# Substitutions in a minibinder against a Cro/C1-type HTH protein

The target was a Cro/C1-type HTH domain-containing protein from Desulfonema limicola.

Target sequence: MVKFNLKKLISEQEFKEKRRISVREISEITGISKTTLSLIANSKGDYKTNSENIEKLCQYFNCTPNDLMTIVPDPPDGGEQREGEKVK

Starting binder: SKSDLEILIEALTLFLLQKGFTPEEIAKIFAEAMGDEELLRILKQGSKELDRRLREAEKSDPDYDAMEIASAVFDDMIEVLEN

In silico complex, binder last:
């Protein structure tokens, strides 16, 4: 699953700039809809977005995709991936 | 009361978002059921209420994330209906 660190990046930017930064402001600057930003911000790994939105957010925060995204294990109910992640 | 219908619309909106519907698709579904004018009134009233709740809430509030999503999608649906 992919987790987005958008709330963390927003909080870090708010702390650095000593002001609140709304989803509306980010939407206006990046062109990403408020709904999409809210879904990314509140995703638990079940939301998928496109590479264009990833690029826009990385440009806005001046960060890399690694700062924005974290790969997390799938829920335990599904078990581990087959073959212990090794193919061949 | 109006708050019951607003609560229902909010819950259904969040459910349909989870199923992959866009704000435009959700607005069309609700508008077919109740009409554009009534839906717009409900969404505008709901958006105002959500904005007030978000200003008063702490970010640690367990409902904060859901209120943010609902507020964002209500604003986008209002834009769809007005344009």
């Amino acid at each position: 699953m992919v987790k987005f660190n958008l709330k963390k990046l927003i909080s870090e930017q708010e702390f650095k700039e000593k002001r609140r930064i709304s989803v509306r402001e980010i939407s206006e600057i990046t062109g990403i809809s408020k709904t999409t930003l809210s879904l990314i911000a509140n995703s638990k790994g079940d939301y998928k977005t496109n590479s264009e939105n990833i690029e826009k957010l990385c440009q806005y925060f001046n960060c890399t995709p690694n700062d924005l995204m974290t790969i997390v294990p799938d829920p335990p109910d599904g078990g581990e991936q087959r073959e212990g992640e090794k193919v061949k | 009361s109006k708050s019951d219908l607003e609560i229902l619309i909010e819950a259904l909106t969040l459910f349909l978002l989870q199923k992959g519907f866009t704000p435009e698709e959700i607005a069309k579904i609700f508008a077919e059921a109740m009409g554009d004018e009534e839906l717009l009134r409900i969404l505008k009233q709901g958006s105002k209420e959500l904005d007030r709740r978000l200003r008063e809430a702490e970010k640690s509030d367990p409902d904060y994330d859901a209120m943010e999503i609902a507020s964002a999608v209500f604003d986008d649906m209002i834009e769809v209906l007005e344009n």

All structures and binding effects reported here were computed, and however plausible, they remain unmeasured predictions.

(1) P23V/I69K/D75Y made predicted binding much weaker than for the starting design, and no reliable pose was obtained. Binder P23, in helix 2, had rested against target T35. In binder helix 4, I69 had lain against target S38 and N42, and D75 had formed a salt bridge with target R24. Adding lysine and removing aspartate probably suited this basic surface poorly.

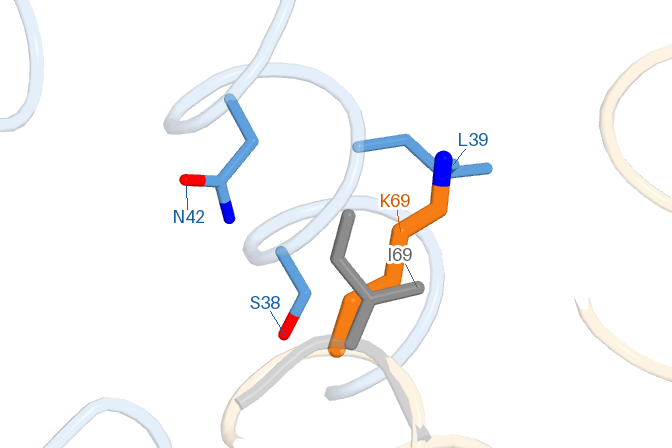
I69K laid onto the earlier pose near target S38, L39 and N42, with the old side chain gray, the new one orange and target residues blue. Throughout, dashed lines are the polar contacts of just the one model drawn; the text follows the consensus of the predictions, so the two can differ.

(2) P23S/D76N was strongly disfavored by the calculation, and the binder could not be placed with confidence. Its D76, in helix 4, had formed a salt bridge with target K34 and hydrogen bonds to the side chain and backbone of target T35. Asparagine keeps the size but lacks the charge, while serine at 23 offers T35 less nonpolar surface.

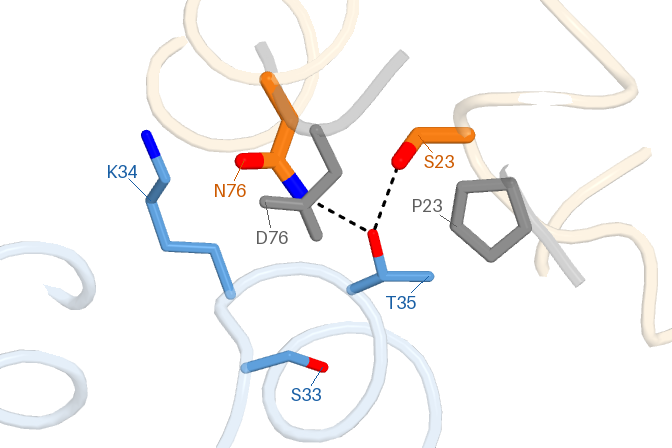
D76N and P23S with target S33, K34 and T35.

(3) With A72T/D76N, predicted binding was again far weaker, and the pose was uncertain. Binder A72, in helix 4, had sat against target K34, where a branched threonine may fit less easily. The recurrence of D76N suggested that the charge at 76 mattered, although neither step isolated it.

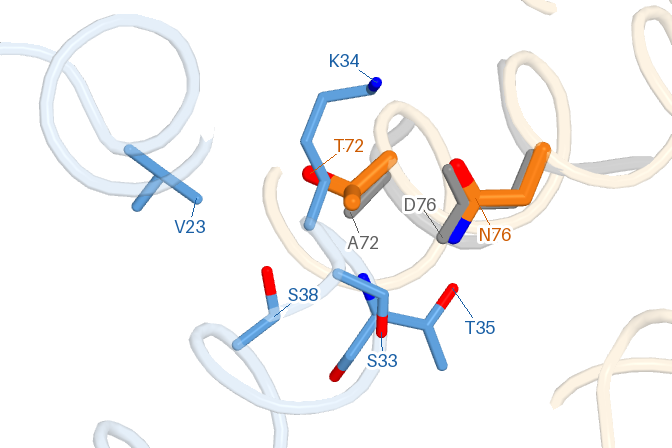
D76N and A72T overlaid on the earlier pose, with target S33, K34, T35 and S38.

(4) D61E/D65P was strongly favored by the calculation and became the best design so far. Binder position 61, in a loop, made no lasting target contact with either residue. At the start of helix 4, P65 gave up the salt bridge of D65 with target K7 but stayed against target N42. Binder E68 gained a hydrogen bond to N42, and binder I69 reached target L39. Proline often suits the first turn of a helix and may have seated this one better, though the substitutions were not tested separately.

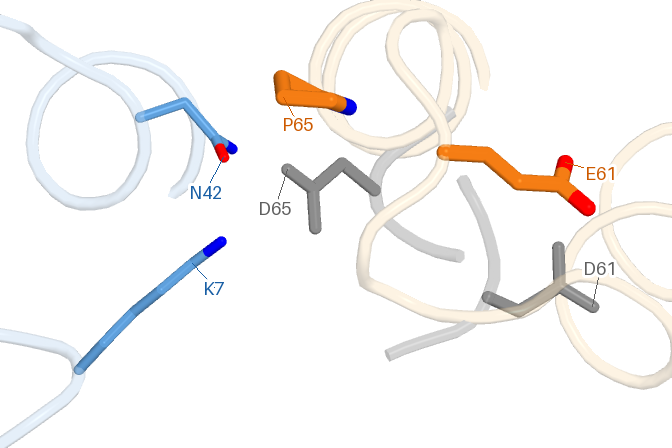
D65P and D61E with target K7 and N42.

(5) Predicted binding became much weaker with E68Q/D76H, which gave no dependable pose. Binder E68, in helix 4, had paired with target K7 and hydrogen-bonded to target N42. Binder D76 had engaged target K34 and T35, including the backbone of both. Glutamine and histidine can form hydrogen bonds, but neither supplies a negative charge to meet those lysines.

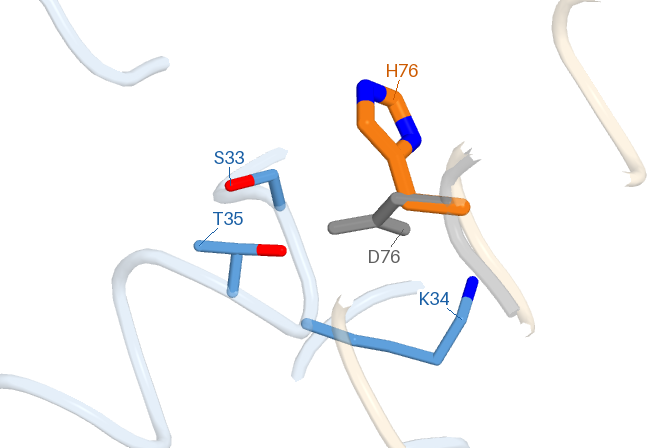
D76H superimposed on the earlier pose beside target S33, K34 and T35.

(6) The calculation heavily disfavored E68D/D76N/E79N and left the binder's placement unresolved. Binder E79, further along helix 4, had shared target K34 with D76, so the asparagines removed both of these salt bridges. Aspartate at 68 kept its charge but may have been too short to reach target K7 and N42.

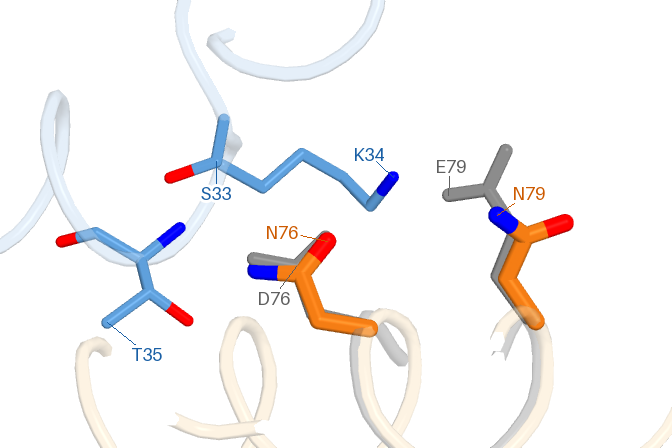
D76N and E79N laid onto the earlier pose, with target S33, K34 and T35.

(7) L17K/T22S/E61D led to far weaker predicted binding, without a trustworthy pose. Binder L17, in helix 1, had contacted target T35 and L39, and binder loop residue T22 had leaned on K86 near the target's C-terminus. E61D restored the original residue at a position without persistent contacts. A charged lysine facing target L39 was a plausible cause, but the other substitutions could have contributed.

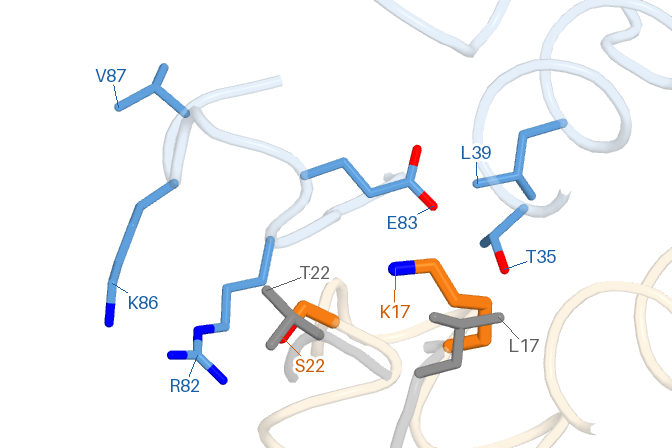
L17K and T22S with target T35, L39 and K86.

(8) D51E/D63Y gave stronger predicted binding and was carried forward as the best design so far. Neither binder position, 51 in helix 3 or 63 at the beginning of helix 4, touched the target consistently before or after. The contacts therefore did not explain the gain.

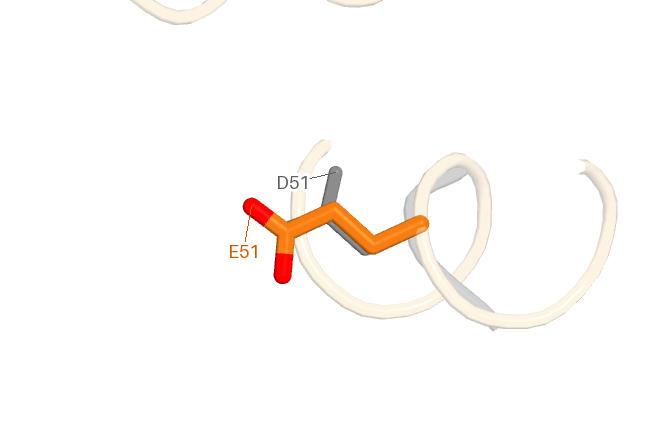
D51E, with no target residue near enough to be drawn.

(9) For P23L/E25A, both in binder helix 2, predicted binding was weaker. L23 did not maintain the contact of P23 with target T35, and A25 lost the marginal contact of E25 with target K86. Binder L17 also lost its contacts with target T35 and L39, as did binder I69 with target N42. These wider losses suggested that the substitutions disturbed how neighboring helices met the target.

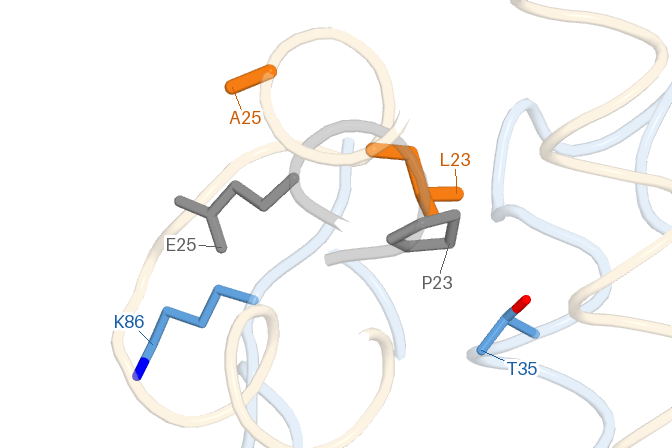
P23L and E25A with target T35 and K86.

(10) E24G/Q45A/V80I left predicted binding essentially unchanged and was not retained. These binder positions, in helices 2, 3 and 4 respectively, had no stable contact with the target in either design, consistent with the neutral result.

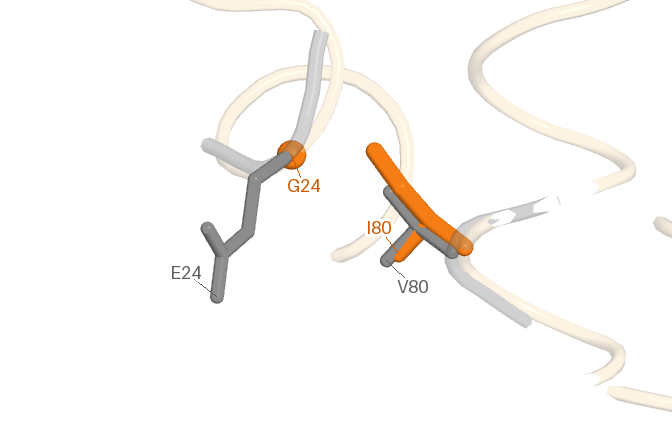
E24G and V80I, with no target residue within drawing range.

(11) L17Q/F21Y was disfavored by the calculation. Whereas binder L17 had lain against target T35 and L39, Q17 only grazed L39. Binder loop position 21 made no regular contact as phenylalanine or tyrosine. As in step 7, a polar side chain at 17 appeared to be a poor partner for the target's leucine.

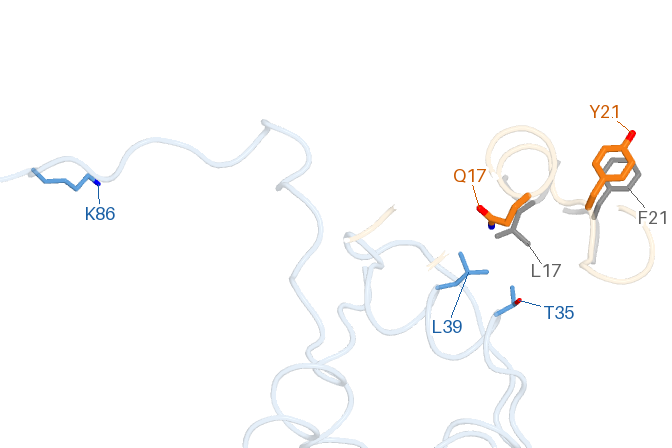
L17Q and F21Y with target T35, L39 and K86.

(12) Predicted binding was stronger with K2P/L17V/A66D, which became the best design so far. Binder V17 stayed nonpolar but only brushed target T35 and L39, so close packing there seemed dispensable. Binder positions 2, in the N-terminal loop, and 66, in helix 4, had no sustained target contact before or after. The contacts did not account for the gain, although losing a lysine and adding an aspartate may have improved attraction to the basic site.

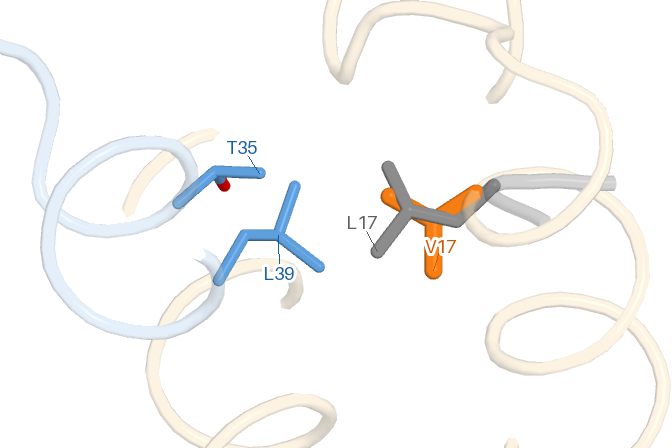
L17V with target T35 and L39.

(13) E68S/A72L/V73L, all in binder helix 4, made predicted binding much weaker and yielded no credible pose. Serine lacks the charge and reach with which E68 had engaged target K7 and N42. A72 and V73 had fitted against target K34 and T35 respectively, and the larger leucines may have crowded that surface.

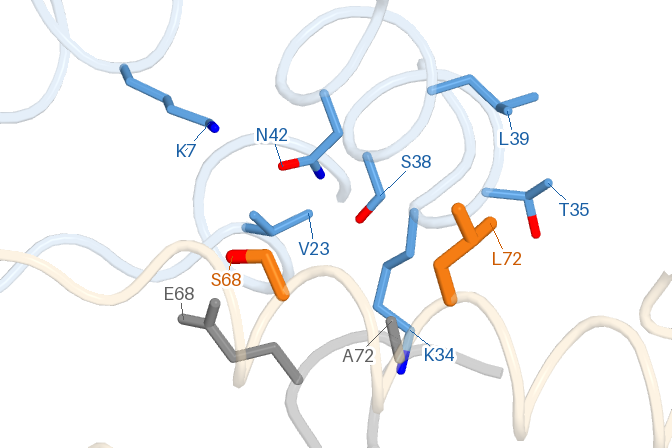
E68S and A72L with target K7, K34, T35, S38 and N42.

(14) The calculation strongly disfavored V73I/D75V/D76M, and the arrangement of the complex remained uncertain. Nonpolar residues at binder 75 and 76 could not reproduce the salt bridges to target R24 and K34 or the hydrogen bonds around target T35. Those losses probably mattered more than the modest enlargement at 73.

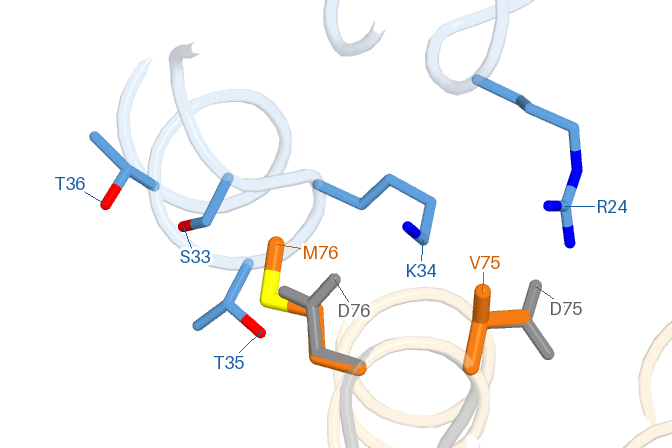
D76M and D75V overlaid on the earlier pose, with target R24, K34 and T35.

(15) With E68Y/D75W, predicted binding was far weaker. The pose shifted, and binder Y68 and I69 formed backbone hydrogen bonds with target S38. Y68 lost the links of E68 to target K7 and N42, while binder W75 stayed against target K34 but could not form the salt bridge with R24. Aromatic bulk apparently did not make up for the missing charges.

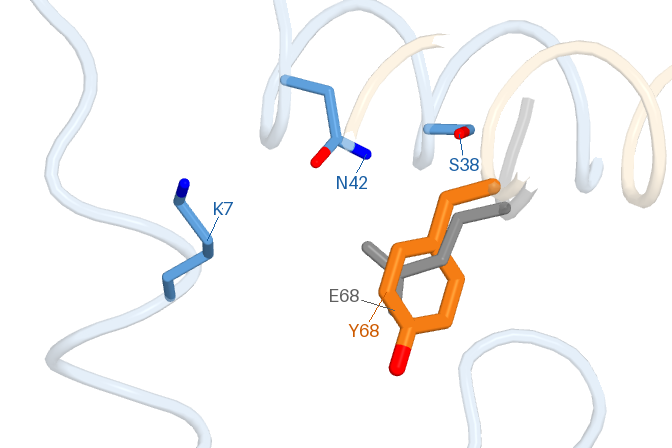
E68Y with target K7, S38 and N42.

(16) P23K/E68N/D76E was heavily disfavored by the calculation, with no well-defined pose. It put a positive charge at binder 23, previously against target T35, and removed the negative charge facing target K7. Glutamate at 76 kept its charge, but its extra length may have misaligned the hydrogen bonds to the target backbone. The accompanying substitutions left that possibility unconfirmed.

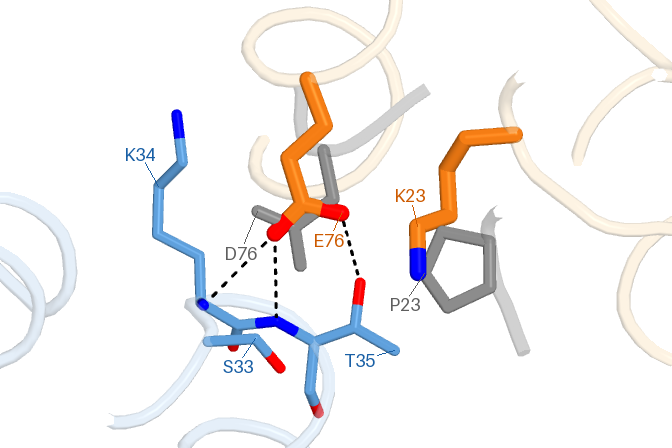
D76E and P23K with target S33, K34 and T35.

(17) P23K/V73L gave much weaker predicted binding. Binder L73 still met target T35, but K23 lost the proline's contact with T35 and only skimmed target S33. Because the acidic residues of helix 4 were unchanged, the result suggested that the fit around T35, or the added positive charge, mattered in its own right.

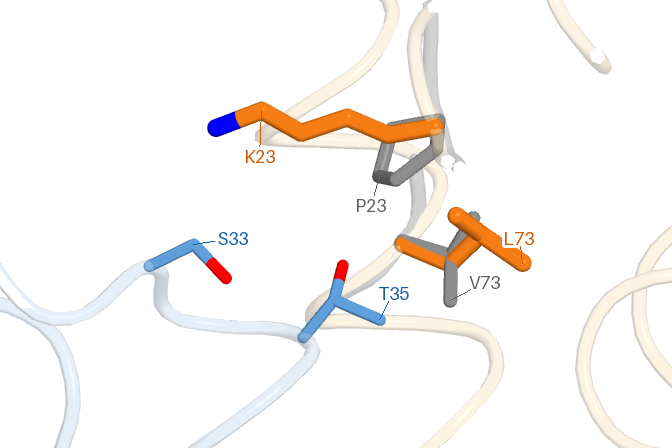
P23K and V73L with target S33 and T35.

(18) Predicted binding was far weaker for E68K/D75H, and no pose could be assigned reliably. Lysine at binder 68 would be expected to repel target K7, which glutamate had attracted. Histidine at 75, mostly uncharged at neutral pH, was a poor replacement for the aspartate paired with target R24.

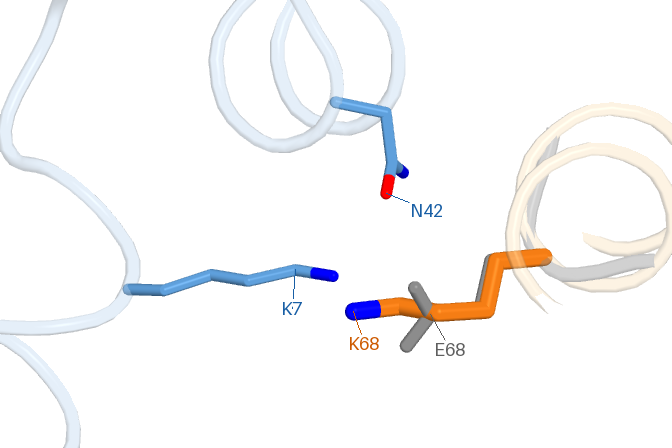
E68K superimposed on the earlier pose beside target K7 and N42.

(19) E68F/V73I/D75N was strongly disfavored by the calculation and produced no convincing pose. Phenylalanine could offer neither a salt bridge to target K7 nor a side-chain hydrogen bond to target N42. Asparagine removed the charge facing target R24, and isoleucine added bulk beside target T35. The loss of both acidic groups was the likeliest explanation.

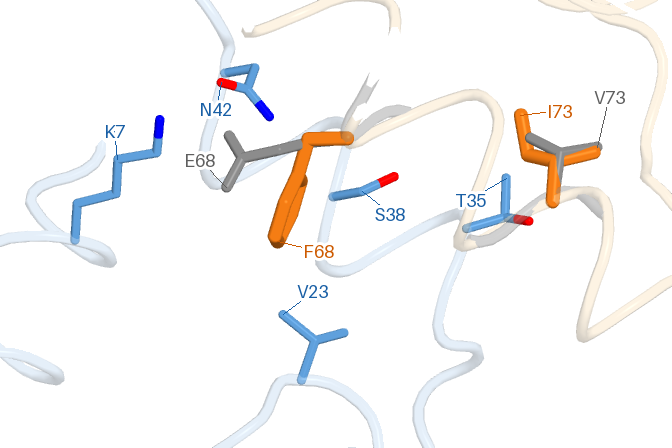
E68F and V73I laid onto the earlier pose, with target K7, T35, S38 and N42.

The best design overall came from step 12 and carried K2P/L17V/D51E/D61E/D63Y/D65P/A66D. Its predicted binding was much stronger than that of the starting design, and its interface was modelled with confidence.

Final binder: SPSDLEILIEALTLFLVQKGFTPEEIAKIFAEAMGDEELLRILKQGSKELERRLREAEKSEPYYPDMEIASAVFDDMIEVLEN

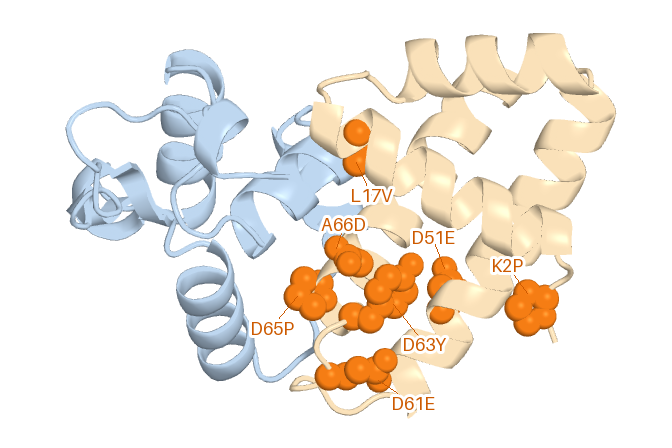
The whole final complex, with the target pale blue, the binder pale orange and side chains that differ from the start as orange spheres.

The predictions favored a binder whose helix 4 presented acidic side chains to the target's basic residues: E68 to K7 and N42, D75 to R24, D76 to K34 and T35, and E79 to K34. Every variant that altered binder 68, 75 or 76 was strongly disfavored, though none of these positions was changed alone.

Among these charges, the calculation favored compact nonpolar binder residues: P65 against target N42, I69 against S38, L39 and N42, A72 against K34, and V73 and P23 against T35. Leucine or valine at binder 17 appeared preferable to a polar residue. Binder K59 ended near the like charge of target R20, a possible weakness that was not tested. On these predictions, the changes to avoid were neutralizing or reversing the acidic residues, placing lysines at the interface, replacing P23 and enlarging the side chains at 72 and 73.